Changing a nanobody against a DUF2283 domain-containing protein

The target was a DUF2283 domain-containing protein from unclassified Methanosarcinaceae, possibly just one domain of it.

Target sequence: MKSIELAPDSINYDLECDCLSVQFIDGKYEFSKEIGSVILDFGTELDGDTLVPLGFEIIDASTVFGCKKSSLTKNFLREMSIRLKISDKIVLSIQLMTLVRNQKLEKSVNAIGVNSSNIPGIDLGFNASGIGSVTA

Starting nanobody, numbered sequentially like the target: QVQLQESGGGLVQAGGSLRLSCAASGSISSFSAMGWYRQAPGKEREFVAAITSTGYAAYADSVKGRFTISRDNAKNTVYLQMNSLKPEDTAVYYCAVLLFDEDLTEYWGQGTQVTVSS

Modelled complex:
């Protein structure tokens, strides 16, 4: 498994739409796979021809994670960890830690899908820490 | 350490139905998926269906509309209702549990034979 650190600005939450998006890498979009409540995007790296996961979107994210919309904003969201493993199936695990009334709250979204597009084997982890400003 | 016990396999005529069950013992996190694979003679094992503890289900294209997966979280039991069975569904069906842990740990049952006669 390769583990990749994401910059905090790779994570975007649109409060008006309740849409969470995460960008893993810049690339040329080709297609998406809906896996559970997660829309996983695939394409080619800007500097290469290799098919890679580019990121994901979650619509109605507060409902999907079971938390308040404010908990997904950078005022409160602190950490996110993502595991994506693709073989004969697609396994996606998204974990986040947010602050609610100064208490840590952990939430997760876990999904399994079918690798019907024969995407080559992938085993990646993505981590983001220090997403918001908690010191002050 | 999860132990899996499958049941419900057998011989059935084409067009018929069977219901597979798989009970898991031991500690299963609420962050898990339970599901089924199958392997026909001379073929590679293939994914059939899986369901998460929150009830989200995924199906292989070959079984969509005919098979229904369900899960009883209190009993740690997964069910596969197989309707409109075809001879091509003949296989050993394996129960599996995937934990959404750091290692994505998987546990496998011993398998149950399903035979669909024409």
């Amino acid at each position: 498994m390769k583990s990749i650190e994401l910059a905090p600005d790779s994570i975007n939450y649109d409060l008006e739409c309740d849409c969470l998006s995460v960008q893993f890498i810049d690339g040329k979009y080709e297609f998406s796979k809906e896996i559970g409540s997660v829309i996983l995007d695939f394409g080619t790296e800007l500097d290469g021809d290799t098919l890679v996961p580019l990121g994901f979107e979650i619509i109605d994210a507060s409902t999907v994670f079971g938390c308040k919309k404010s908990s997904l904003t950078k005022n409160f969201l602190r950490e996110m960890s993502i595991r994506l493993k693709i073989s004969d199936k697609i396994v996606l695990s998204i974990q986040l830690m947010t602050l609610v009334r100064n208490q840590k709250l952990e939430k997760s979204v876990n999904a399994i899908g079918v690798n019907s597009s024969n995407i080559p084997g992938i085993d990646l982890g993505f981590n983001a820490s220090g997403i918001g400003s908690v010191t002050a | 350490q999860v132990q899996l016990q499958e049941s419900g396999g057998g011989l059935v005529q084409a067009g018929g139905s069977l219901r597979l069950s798989c009970a898991a013992s031991g500690s299963i996190s609420s962050f898990s998926a339970m599901g089924w694979y199958r392997q026909a003679p001379g073929k590679e094992r293939e994914f059939v269906a899986a369901i998460t503890s929150t009830g989200y289900a995924a199906y292989a294209d070959s079984v969509k509309g005919r098979f229904t997966i369900s899960r009883d979280n209190a009993k740690n039991t997964v069910y596969l209702q197989m309707n409109s069975l075809k001879p091509e569904d003949t296989a050993v069906y394996y129960c599996a549990v995937l934990l959404f842990d750091e290692d994505l740990t998987e546990y496998w049952g011993q398998g149950t034979q399903v035979t669909v006669s024409s």

All structures and binding effects here were computed predictions rather than measurements.

Trial 1. F100Q changed a binder CDR3 residue whose ring rested on the target's V91 and N110. It was predicted to destabilize the complex severely. No reliable binding mode emerged, suggesting that a flexible, polar amide was a poor substitute for a hydrophobic ring beside V91.

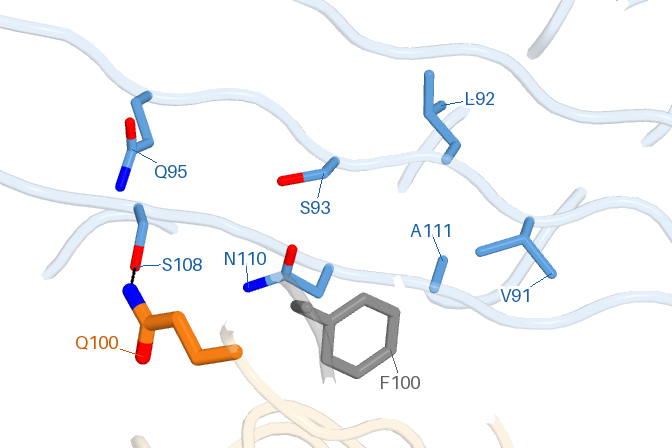
F100Q near target V91 and N110, with the old side chain gray, the new one orange and target residues blue. The close-ups each come from a single predicted structure, whose polar contacts are dashed; only those that persist from model to model count as bonds in the text.

Trial 2. F100T replaced the same ring on target V91 and N110. With threonine in place, the binder appeared in the model to fall far short of the current lead, still the starting design. Its placement was uncertain, and threonine was probably too short and polar to cover that surface.

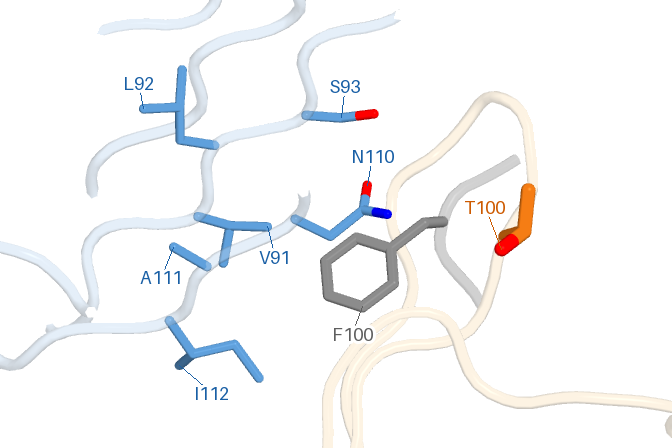
F100T with target V91, N110 and A111.

Trial 3. E106D shortened a CDR3 residue that formed a salt bridge with target K89. The prediction was a large regression from the current lead. Aspartate still made the bridge, so the contacts did not explain the drop, though the shorter reach may have strained the geometry.

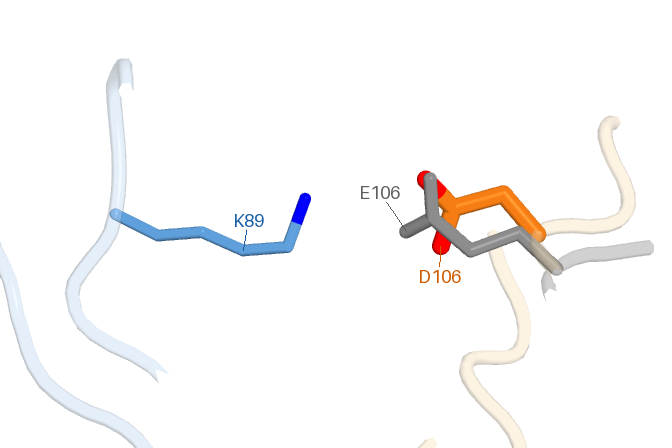
E106D beside target K89.

Trial 4. Y56H and A58L came together in CDR2. Y56 had leaned on target I35 and G36 and hydrogen-bonded to the G36 backbone, while A58 only grazed target I112 and G113. Predicted binding was far worse than the current lead's. H56 merely brushed G36 and I112, and L58 settled against I112, G113 and V114. Binder Y37 gained a hydrogen bond to target D88, but binder A50 lost contact with I112. Either change could have been responsible.

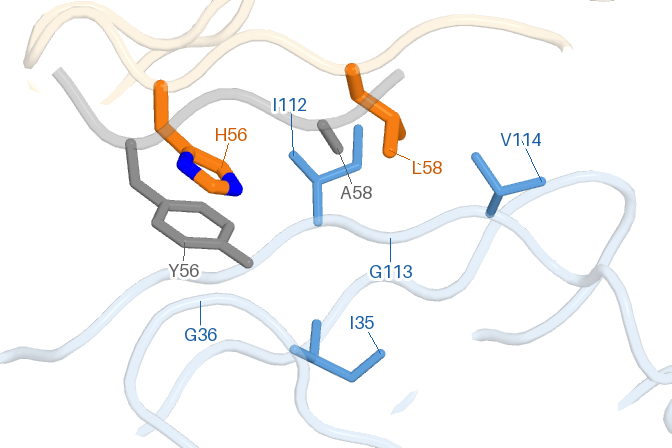
Y56H and A58L with target I35, G36, I112, G113 and V114.

Trial 5. F100L and L104I altered two CDR3 residues, the first touching target V91 and N110, the second target R83, K85 and V91. The pair was predicted to destabilize the complex badly. No trustworthy arrangement was found. Both positions stayed hydrophobic, so shape or size probably mattered, but the two effects could not be separated.

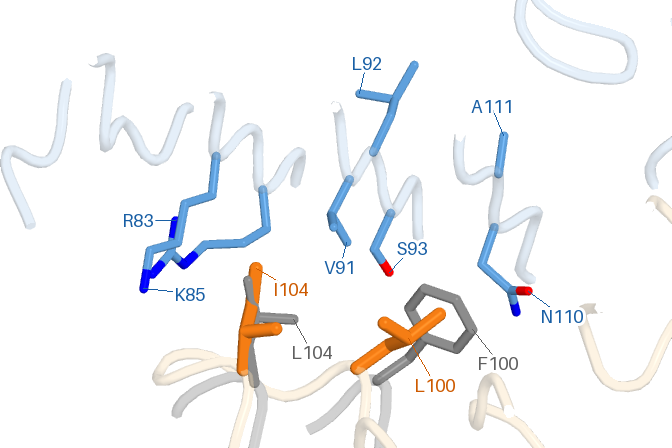
F100L and L104I with target R83, K85, V91 and N110.

Trial 6. A33F enlarged a CDR1 residue that sat against target I112. With phenylalanine there, the binder was modelled as greatly underperforming the current lead and could not be placed with confidence. Alanine already reached I112, so there was probably no room for a ring.

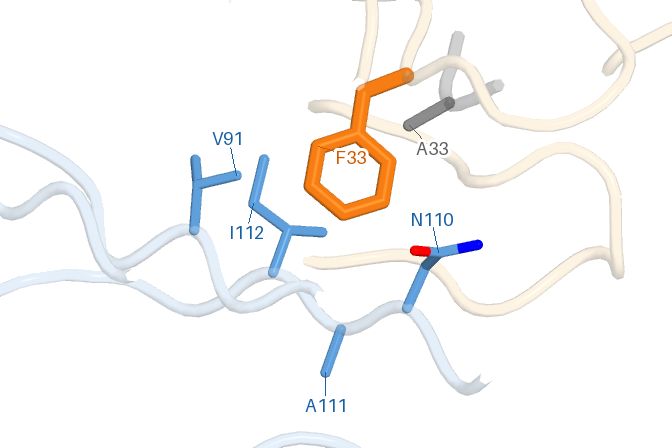
A33F near target I112, A111 and V91.

Trial 7. Y56F removed the hydroxyl from the CDR2 tyrosine that contacted target I35 and G36 and hydrogen-bonded to the G36 backbone. The prediction showed essentially no difference from the current lead. F56 kept both packing contacts without the hydrogen bond, which suggested that the bond contributed little.

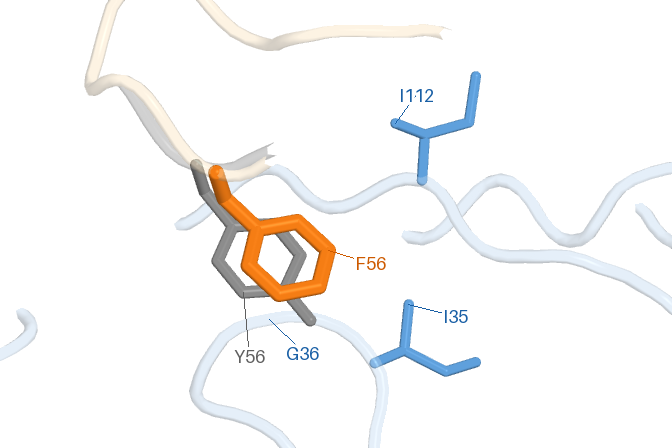
Y56F with target I35, G36 and I112.

Trial 8. F100I put a branched aliphatic side chain where the ring met target V91 and N110. Computed binding was far worse than the current lead's, with no dependable docking position. Hydrophobicity alone was apparently not enough to replace a broad, flat ring.

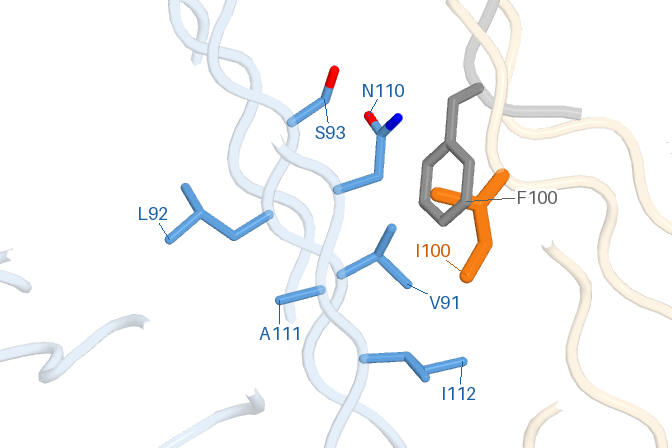
F100I with target V91, S93 and N110.

Trial 9. Y59D changed a CDR2 residue that only skimmed target V114. It was predicted to leave the complex about as stable as before. D59 skimmed V114 too, so this position probably lay too far out for its size or charge to matter much.

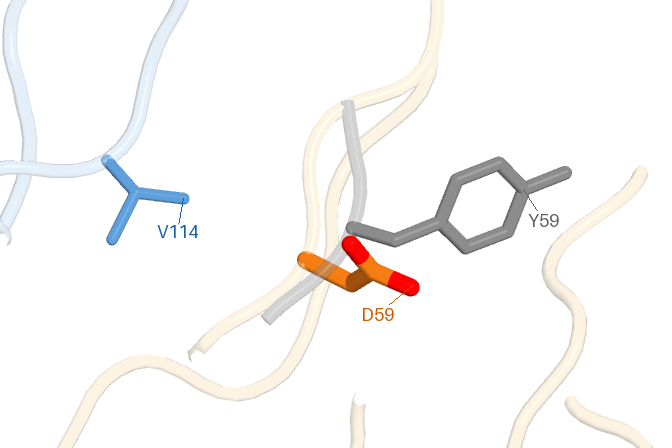
Y59D beside target V114.

Trial 10. E102R reversed the charge of a CDR3 residue whose backbone hydrogen-bonded to target R83. With arginine in place, the binder appeared to roughly match the current lead in predicted binding. The bond survived, and since it used the binder's main chain, the side chain likely had little say.

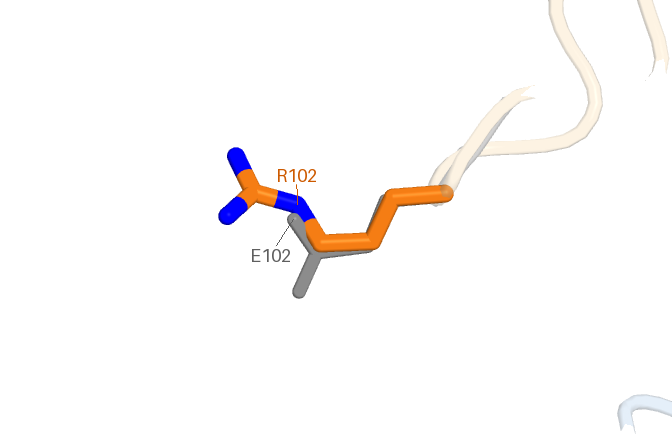
E102R, with no target residue close enough to be drawn.

Trial 11. L98D put an acid in CDR3 where leucine had touched target V91. The model showed a regression from the current lead. D98 gave up V91 and formed a salt bridge with target K89, already paired with binder E106. The extra bridge probably did not repay the cost of bringing a charge into a hydrophobic spot.

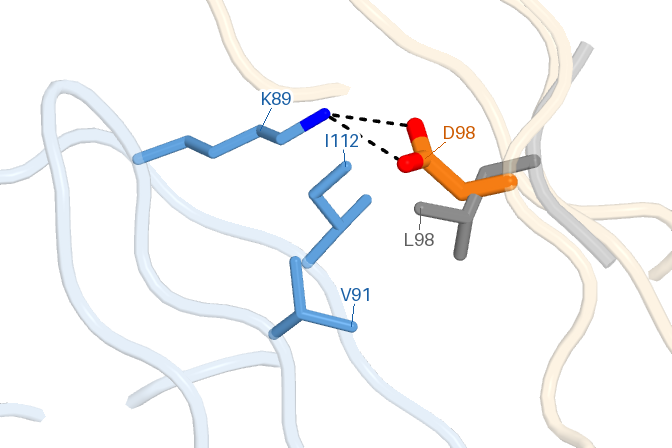
L98D with target K89, V91 and I112.

Trial 12. F100M swapped the ring on target V91 and N110 for a long, flexible side chain. Expected binding came out far worse than the current lead's. Again no convincing complex formed, suggesting that methionine could not mimic the ring's rigid face.

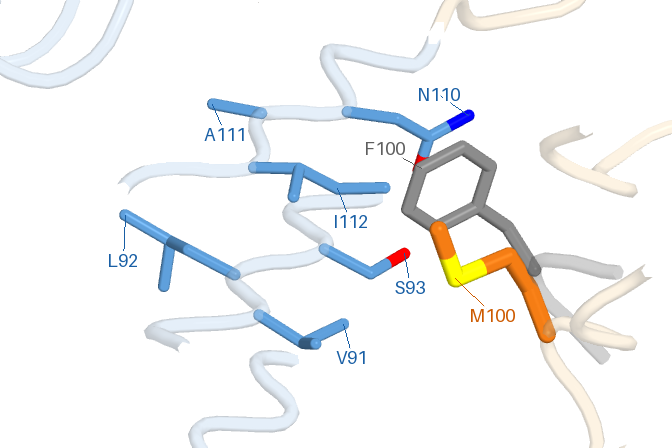
F100M with target V91, N110 and A111.

Trial 13. F31S and L98I were made together. F31, in CDR1, had only light contact with target S108 and N110, and L98 lay against target V91. The pair was predicted to stabilize the complex, and this design became the current lead. S31 kept the light contacts, I98 lay against target K89 instead of V91, and binder F100 also reached target S93. A better-seated CDR3 was a plausible reason, but neither change could be credited alone.

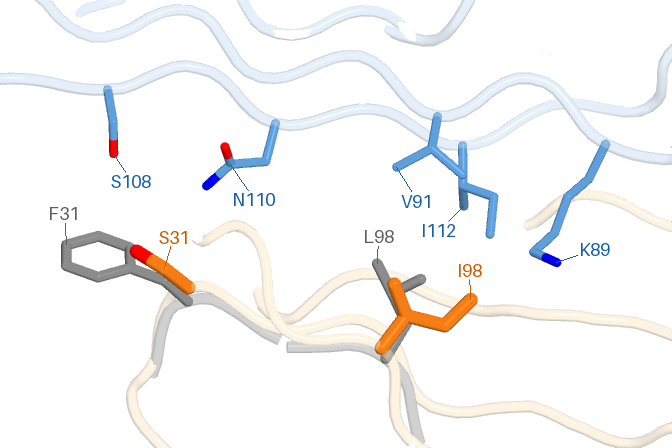
F31S and L98I with target K89, V91, S108 and N110.

Trial 14. Y56M and F100Q were added to the new lead, where Y56 touched target I35 and G36, with its hydrogen bond to the G36 backbone, and F100 covered target V91, S93, N110 and A111. With both in place, the binder was predicted to underperform the current lead by a wide margin.

M56 contacted target G36, A111 and I112. Q100 touched V91 and N110, hydrogen-bonded to the target's L92 backbone, and bonded to S93 through its own backbone. Elsewhere, binder A58 met I112, I98 met V91, and D103 formed a salt bridge with R83, while E102 lost its bond to R83. The new contacts did not compensate. Trial 1 made F100Q the likely culprit, though Y56M was never tested alone.

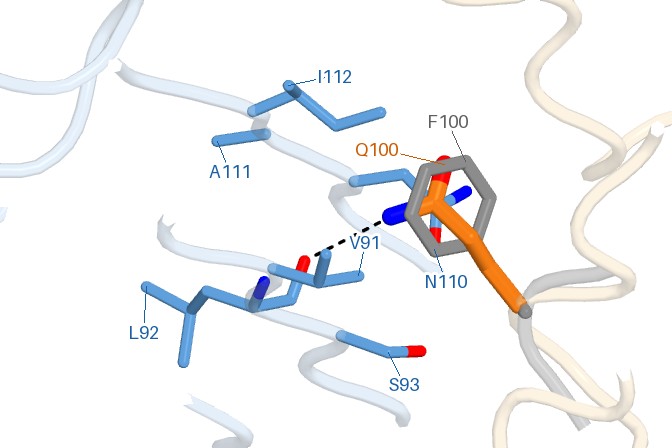
F100Q with target V91, L92, S93 and N110.

Trial 15. L104F enlarged the CDR3 leucine lying against target R83, K85 and V91. The prediction was an improvement on the current lead, and the change was kept. F104 retained those contacts and added target L84, L92 and S93. The ring probably covered more of the strand surface, including the nonpolar stems of the arginine and lysine.

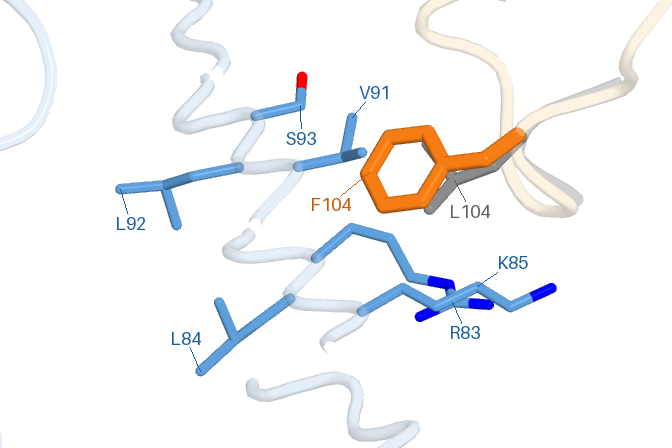
L104F with target R83, L84, K85, V91, L92 and S93.

Trial 16. A50M lengthened a CDR2 residue that touched target I112. Modelled binding was better than the current lead's, so this change was carried forward too. M50 still contacted only I112. No new partner explained the gain, but a flexible hydrophobic chain may have filled the space around that isoleucine more snugly.

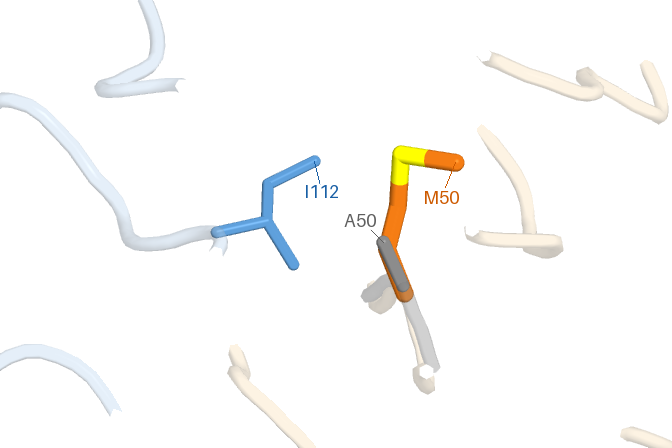
A50M beside target I112.

Trial 17. F104V shrank the ring spanning target R83, L84, K85, V91, L92 and S93. It was predicted to destabilize the complex. V104 reached only R83, K85 and V91, and a new hydrogen bond from binder S31 to target N110 did not make up the difference. This supported the idea that position 104 benefited from broad coverage.

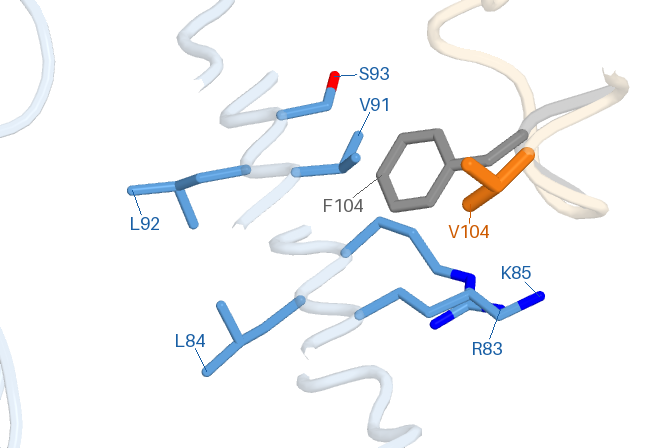
F104V with target R83, L84, K85, V91, L92 and S93.

Trial 18. F100H exchanged the ring on target V91, N110 and A111 for a smaller, polar one. With histidine in place, the binder appeared in the model to underperform the current lead. H100 held only N110, suggesting that the position needed phenylalanine's size and hydrophobicity as well as a ring.

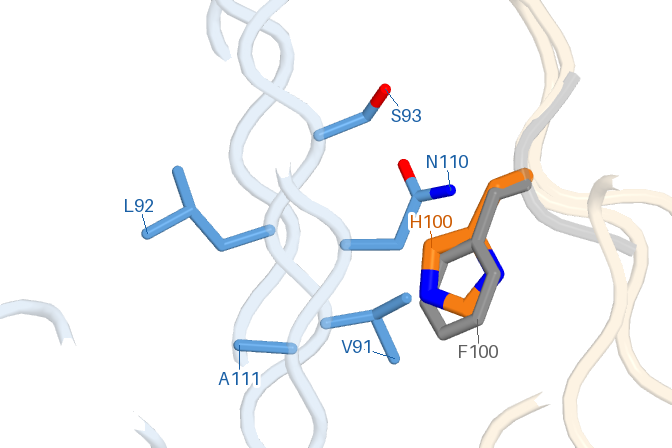
F100H with target V91, N110 and A111.

The best design overall was the one from trial 16, carrying F31S, A50M, L98I and L104F. It was predicted to bind far better than the start, with a confidently modelled interface.

Final sequence: QVQLQESGGGLVQAGGSLRLSCAASGSISSSSAMGWYRQAPGKEREFVAMITSTGYAAYADSVKGRFTISRDNAKNTVYLQMNSLKPEDTAVYYCAVILFDEDFTEYWGQGTQVTVSS

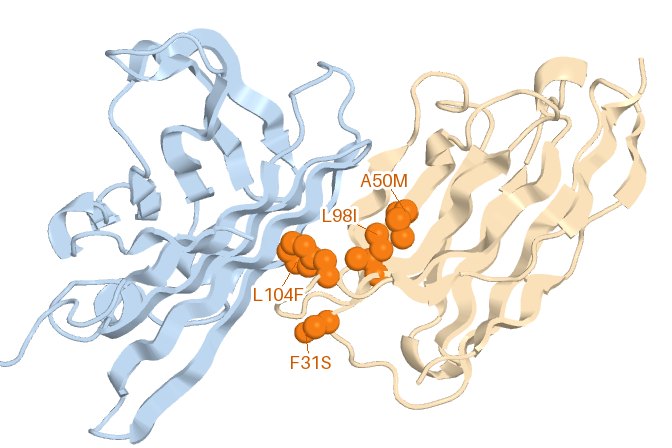
The whole final complex, with the target pale blue, the binder pale orange and the side chains that differ from the start as orange spheres.

The predictions favored a binder that covered the target's strands with two CDR3 phenylalanines: F100 over V91, N110 and A111, and F104 across R83 to K85 and V91 to S93. Every replacement at 100 scored as a predicted loss, whether polar or aliphatic. Around target I112, they favored a small residue at binder 33 and the longer methionine at 50. Target K89 was best served by glutamate at binder 106 and a hydrophobic residue at 98, with framework Y37 and F47 also in contact. Binder 56 accepted tyrosine or phenylalanine next to target G36, and positions 59 and 102 tolerated the charge changes tried.

The things to avoid, by these predictions, were losing either CDR3 ring, crowding position 33, shortening E106 and putting an acid at 98. Added hydrogen bonds and salt bridges did not rescue designs that gave up well-fitted hydrophobic contact.